User: Which surface of the target, a four helix bundle protein, does this 93-residue minibinder cover?

Target: MNYESLEVWQRSVEVSVRVYQLLEGTRDFGFKDQICRSAVSVPSNIAEGCERIHSKEKINFLSIAKGSVGELKTQLIIGQRIGHIAQKDANQLTTECETISRMIGALITHNKKRMN

Starting binder: MSVKEILEAKIKEAEKNGEDPEIIKVLKNGLDLLEDLLANSPADPKLDRQSLMAVAEMDISELSKKQKKKGEKVLKELDKALKKAIKEAEAAQ

In silico complex, binder last:
Amino acid sequence: MNYESLEVWQRSVEVSVRVYQLLEGTRDFGFKDQICRSAVSVPSNIAEGCERIHSKEKINFLSIAKGSVGELKTQLIIGQRIGHIAQKDANQLTTECETISRMIGALITHNKKRMN
Amino acid sequence: MSVKEILEAKIKEAEKNGEDPEIIKVLKNGLDLLEDLLANSPADPKLDRQSLMAVAEMDISELSKKQKKKGEKVLKELDKALKKAIKEAEAAQ
């Protein structure tokens, strides 16, 4: 099955797009580079995990994706507090990050059961 | 009907209709996941659906080409039922 059909992948791509849009006008290039890299890492590592055959490798890439979601959520909060991201947008995206993180967690738990 | 009840009904239907055992196994593993989620958190139908579909879709992708085609059809019908039930529950509030 193509990972592009997975809702968790689709939603993480949309988050990445939204992060780029929100930071298009920033002159804080260091912050922009860090947050955009974290955002893109989420769907990239979900896709990488989906392309792996063995559960151990799937868990590894999904764990990286989950860590990147936590990093992204943290950067959204920082971005809001330093004035780069409006509070409403940060609230929307951090809520979405929480949902994506739980979906990735379900995939990790499931793959751990299948290692036996 | 809850997400769990809809999945349970789908498993019973699949067993009665003689569905491919590997596809039934995917559905039962999804039920095991839902039971874990409900044991640790209150029901959240939208998140429960999303988690179930993510796991089931990944499992189906690992089956043979013929089984994958059958499984995708089964999951499409399951997801349609789940979305309908969630929408109806929201409208009744």

Model: It covers the target's N-terminal segment and a helical face near the C-terminus. The binder's third helix makes most of the contacts, lying across target Leu6, Met103, Leu107 and His110, with salt bridges around them. All structures and effects on binding described here come from computation rather than measurement.

User: What does E57W do?

Model: Binder Glu57 rests against target Leu6. The design is predicted to bind about as well as its parent, meaning the best design so far, so the replacement is not kept. Tryptophan only grazes Leu6, suggesting that its extra bulk finds little use.

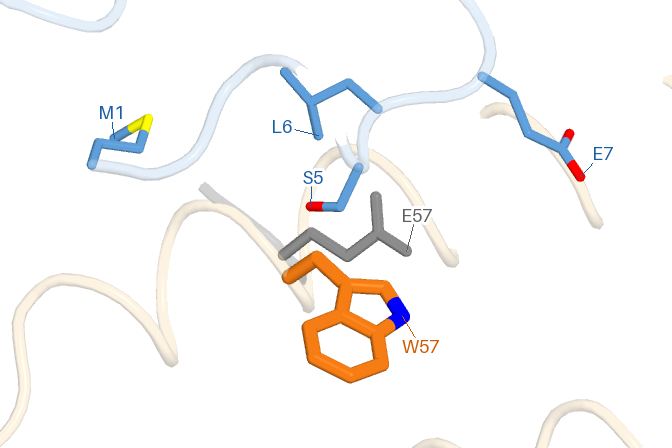
E57W is shown near target Leu6 and Glu7, with the old side chain gray, the new one orange and target residues blue. Each close-up shows one of several predicted models, with close polar atoms joined by dashes; the discussion ignores those that don't recur across predictions.

User: What about D32E with M58D?

Model: Binder Asp32, in the second helix, forms a salt bridge with target Lys113, while binder Met58 lies against target Leu107. Together the replacements are predicted to weaken binding greatly. No reliable bound arrangement emerges, and this design cannot separate their effects.

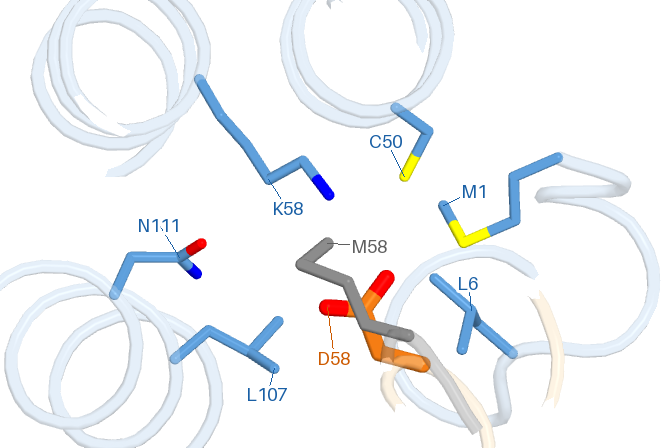
M58D is shown with target residues including Leu6, Lys58 and Leu107.

User: And M58D alone?

Model: This changes only the methionine touching target Leu107. The design is predicted to bind far worse, again without a dependable placement. M58D is therefore damaging by itself, probably because it puts a short, charged group where a hydrophobic chain sits.

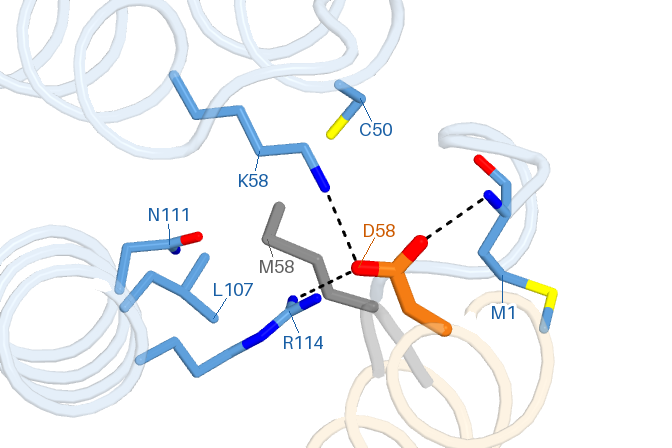
M58D appears near target Leu107, Asn111 and Arg114.

User: How does S51G fare?

Model: Binder Ser51 only brushes target Ala106. Glycine here is predicted to weaken binding sharply, and the binder's position becomes uncertain. So slight a contact does not explain the loss; glycine's flexibility may destabilize the third helix.

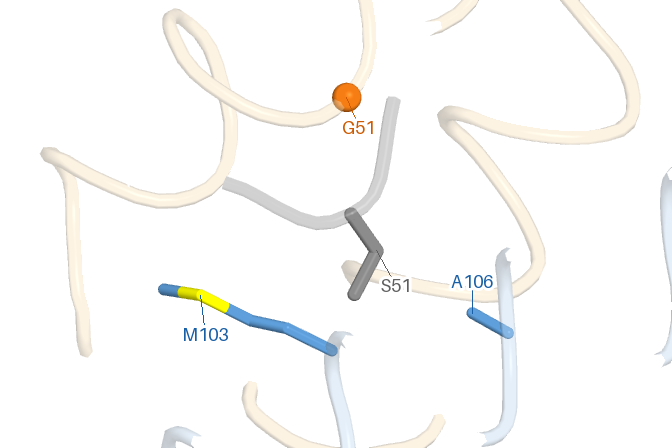
S51G is drawn beside target Met103 and Ala106.

User: What happens with E57Q?

Model: The parent still has Glu57 against target Leu6. This replacement is predicted to strengthen binding, and the design becomes the parent. Gln57 keeps the Leu6 contact and hydrogen bonds to the backbone of target Glu7. Its neutral amide can donate a hydrogen bond, which plausibly suits this acidic neighborhood, although binder Asp79 now lies near the like charge of Glu7.

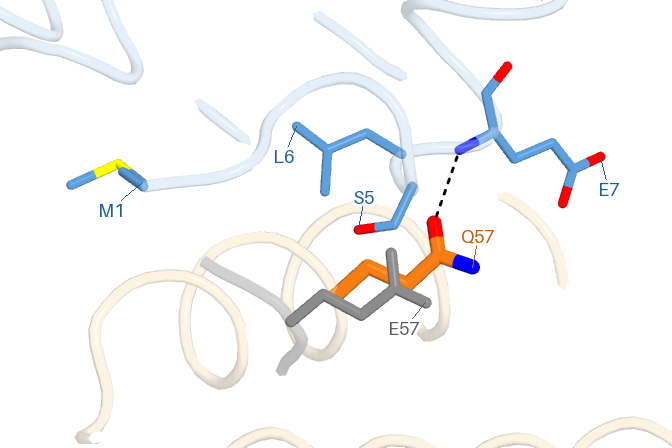
E57Q is shown with target Ser5, Leu6 and Glu7.

User: What does E62S do to that parent?

Model: Binder Glu62 forms salt bridges with target Lys58 and Arg114. With serine, the design is predicted to bind worse. Ser62 makes no lasting contact, and losing both bridges probably outweighs the disappearance of a repulsive approach between binder Arg49 and target Arg11.

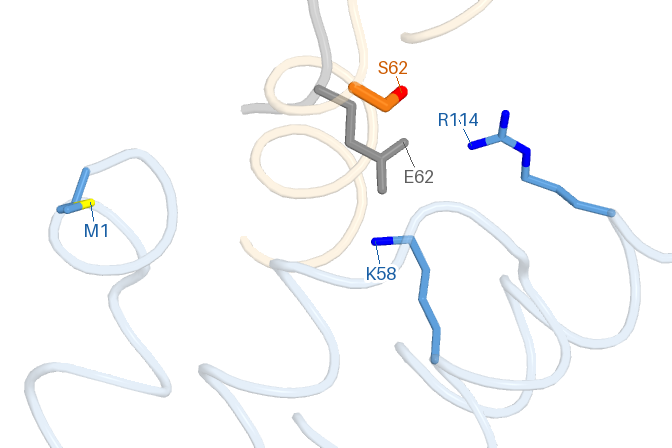
E62S appears with target Met1, Lys58 and Arg114.

User: And V55E?

Model: Binder Val55 nestles against target Ala106, Leu107 and His110. Glutamate is predicted to weaken binding severely. There is no trustworthy complex to inspect, but burying a charge against this largely nonpolar patch is likely costly.

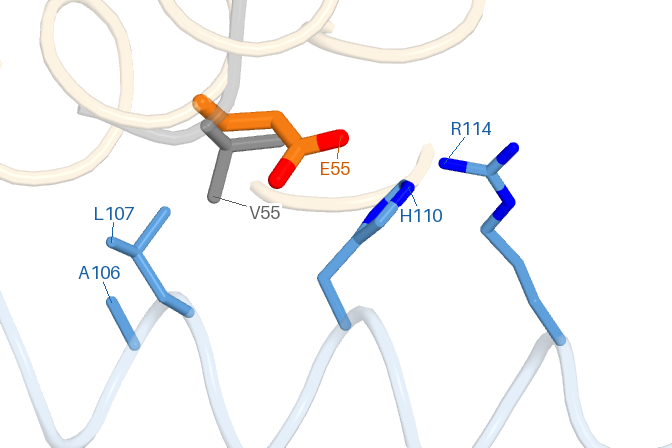
V55E is drawn near target Ala106, Leu107 and His110.

User: What about combining Q57I and S61I?

Model: Binder Gln57 touches target Leu6 and bonds to the Glu7 backbone, while binder Ser61 skims target Met1. The design is predicted to bind far worse, with no clear docking position. Isoleucine cannot make glutamine's side-chain hydrogen bond, and two beta-branched residues may suit the helix poorly, but neither replacement can be singled out.

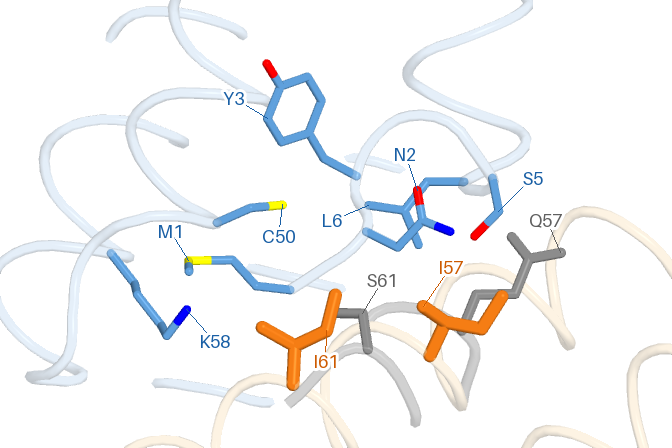
Q57I and S61I are shown with target residues including Met1, Asn2 and Leu6.

User: How does D59N compare?

Model: Binder Asp59 leans on target His110, hydrogen bonds to it, and forms a salt bridge with target Arg114. Predicted binding is essentially unchanged, so the parent stays. Asn59 keeps both His110 interactions without the bridge, which suggests that this charge pair is dispensable.

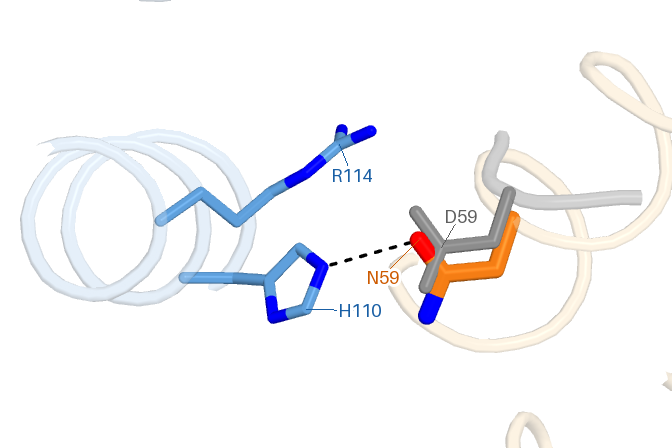
D59N appears beside target His110 and Arg114.

User: What comes of V55I with M58D?

Model: In the parent, Val55 contacts target Ala106, Leu107 and His110, and binder Met58 contacts target Leu62 and Leu107. The pair is predicted to weaken binding greatly, leaving no reliable complex. M58D alone does similar harm in the earlier parent and could account for this, so the effect of Ile55 remains unknown.

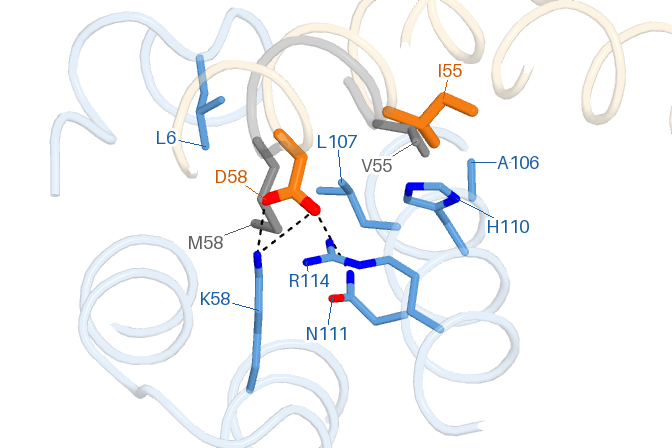
V55I and M58D are drawn with target residues including Ala106, Leu107 and His110.

User: And A54S?

Model: Binder Ala54 sits against target Met103 and Leu107. The serine design is predicted to bind worse. Ser54 retains only the Leu107 contact, and its hydroxyl is probably a poor match for these hydrophobic neighbors, which cannot replace the hydrogen bonds it would make with water.

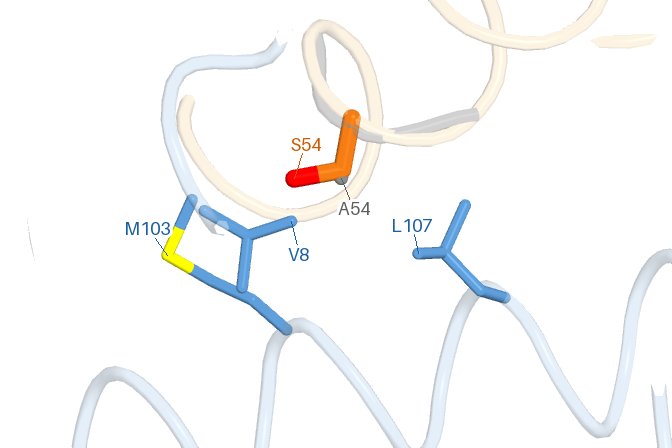
A54S is shown near target Val8, Met103 and Leu107.

User: What does V55T do?

Model: It swaps a methyl for a hydroxyl on the valine facing target Ala106, Leu107 and His110. The replacement is predicted to weaken binding. Thr55 touches the same residues, and binder Asp79 is no longer near target Glu7, so the contacts alone do not explain the loss. Together with V55E, it suggests that this position needs nonpolar character as well as a suitable shape.

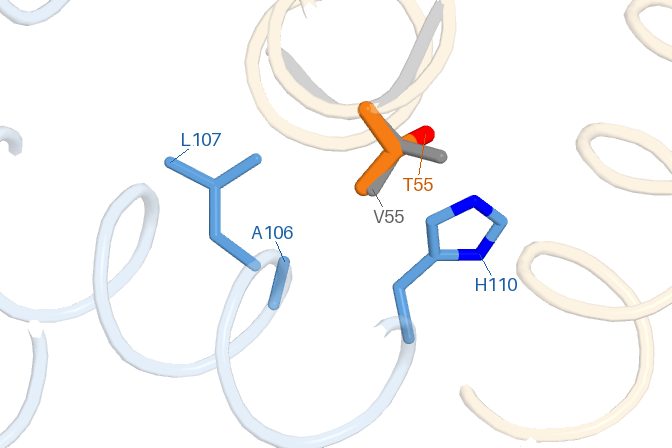
V55T appears with target Ala106, Leu107 and His110.

User: How about S61L?

Model: Binder Ser61 makes only glancing contact with target Met1. The design is predicted to bind far better and becomes the parent, carrying E57Q with it. Leu61 packs against target Met1, Asn2 and Leu6, probably burying surface on the N-terminal loop that serine cannot reach. Leucine also suits helices better than isoleucine, though the earlier S61I comes paired with Q57I and allows no clean comparison.

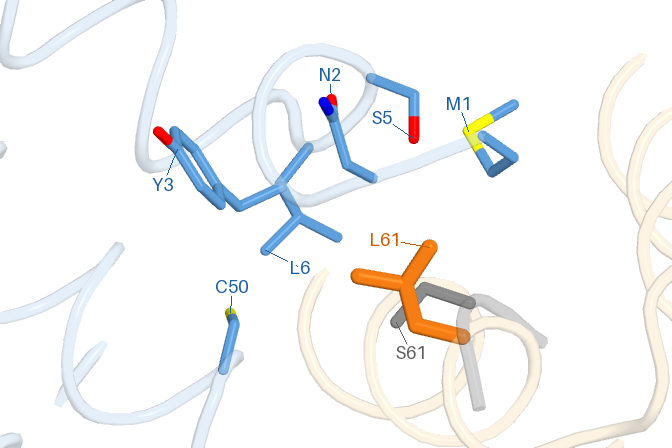
S61L is drawn with target residues including Met1, Asn2 and Leu6.

User: What is the effect of R49K?

Model: Binder Arg49 forms a salt bridge with target Glu7 while lying close to target Arg11. Lysine is predicted to weaken binding. It holds no steady contact, and the bridge from binder Glu62 to target Lys58 also disappears. Positive charge alone seems insufficient; arginine's reach and broad guanidinium group may be what engage Glu7.

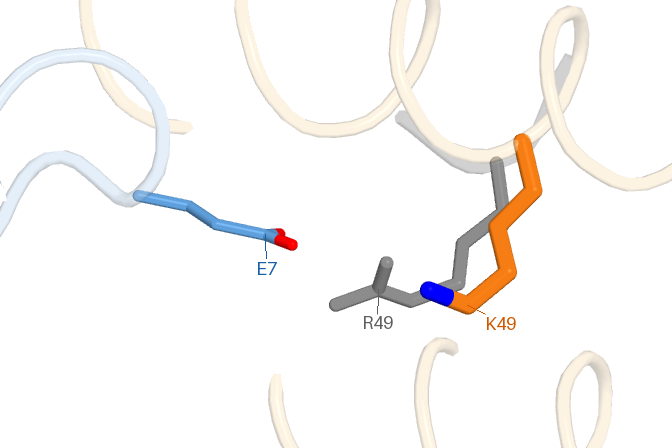
R49K is shown beside target Glu7.

User: And Q50D together with S51L?

Model: Binder Gln50 rests on target Met103, and binder Ser51 lightly touches target Arg102 and Ala106. This design is predicted to bind better, and both replacements pass into the parent. Asp50 forms a salt bridge with target Arg11 and contacts target Thr99 and Met103, while Leu51 covers target Arg102, Met103 and Ala106.

There are trade-offs: Asp50 lies near the like charge of target Glu7, though binder Asp79 no longer does, and binder Val55 loses contact with target Leu107. The new bridge and wider packing may both help, but neither replacement is tested alone.

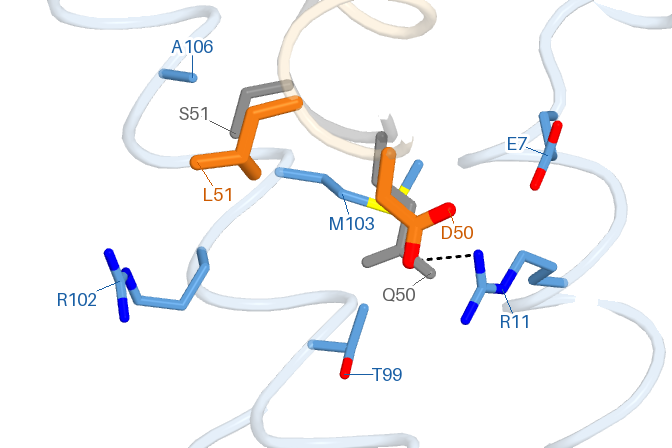
Q50D and S51L appear with target Glu7, Arg11, Thr99, Arg102, Met103 and Ala106.

User: What does I60V change?

Model: Binder Ile60 is in the third helix but has no consistent contact with the target. The design is predicted to bind much like the parent, which is retained. Val60 makes no steady contact either, which probably explains the tolerance, although binder Asp79 again approaches target Glu7.

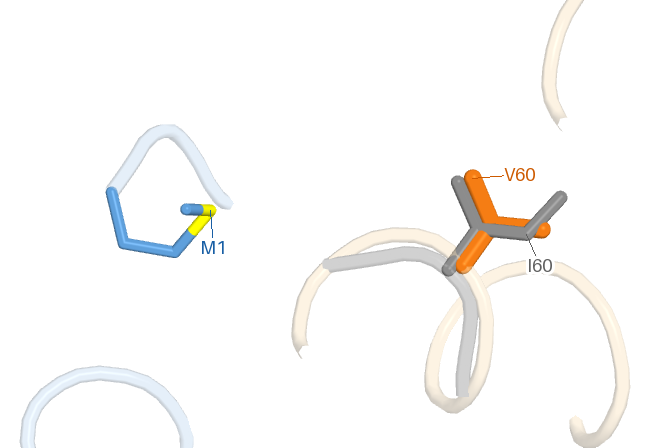
I60V is drawn with target Met1.

User: How does D59H fare?

Model: Binder Asp59 still packs against and hydrogen bonds to target His110, and pairs with target Arg114. Histidine leaves predicted binding about level and is not adopted. His59 keeps only the His110 packing, while binder Glu62 gains a hydrogen bond to His110 and loses its bridge to target Lys58. Binder Asn29 and Ala54 also lose contact with target His110 and Leu107, respectively. The new hydrogen bond may offset these losses.

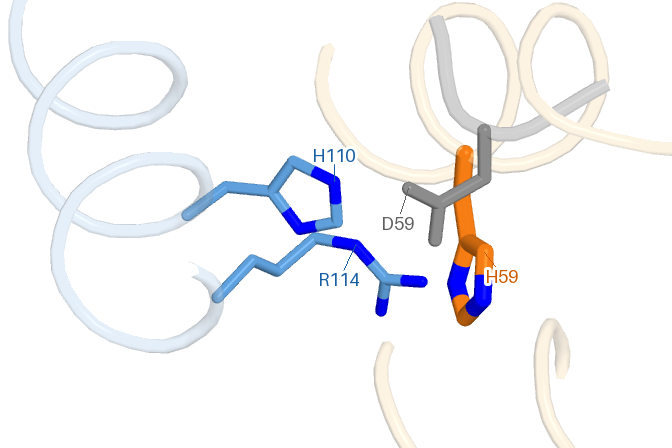
D59H is shown near target His110 and Arg114.

User: Which design is best overall?

Model: The one carrying Q50D, S51L, E57Q and S61L. It is predicted to bind far better than the starting binder, and its interface is modelled with confidence.

Final binder: MSVKEILEAKIKEAEKNGEDPEIIKVLKNGLDLLEDLLANSPADPKLDRDLLMAVAQMDILELSKKQKKKGEKVLKELDKALKKAIKEAEAAQ

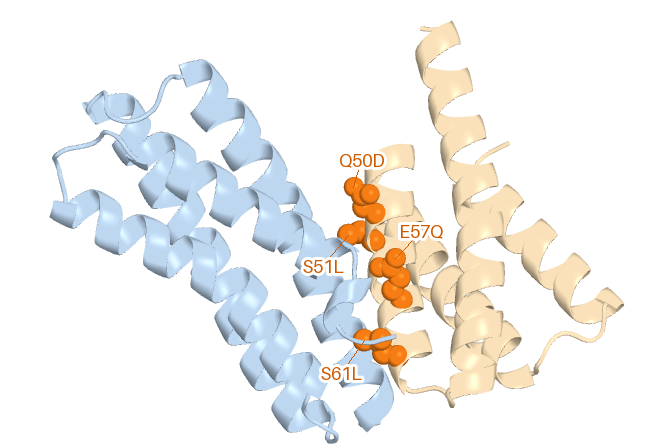
The whole final complex shows the target in pale blue and the binder in pale orange, with side chains that differ from the start as orange spheres.

User: What does this target want from a binder?

Model: The predictions favor a helix with a hydrophobic face: binder Ala54, Val55 and Met58 over the patch formed by target Met103, Ala106, Leu107 and His110. Extending that face with Leu61 against the target's N-terminal loop gives the largest predicted gain.

Around it, they favor polar side chains that reach specific partners: binder Gln57 for the backbone of target Glu7, binder Arg49 for its side chain, and binder Glu62 for target Lys58 and Arg114. Binder Asp50 and Leu51 are favored as a pair, adding a bridge to target Arg11 and packing around target Met103. Binder positions 59 and 60 tolerate the replacements tried, without gain.

The predictions argue against acidic residues at binder positions 55 and 58, hydroxyls at 54 and 55, glycine at 51, paired isoleucines at 57 and 61, and shortening Arg49 to lysine or Glu62 to serine.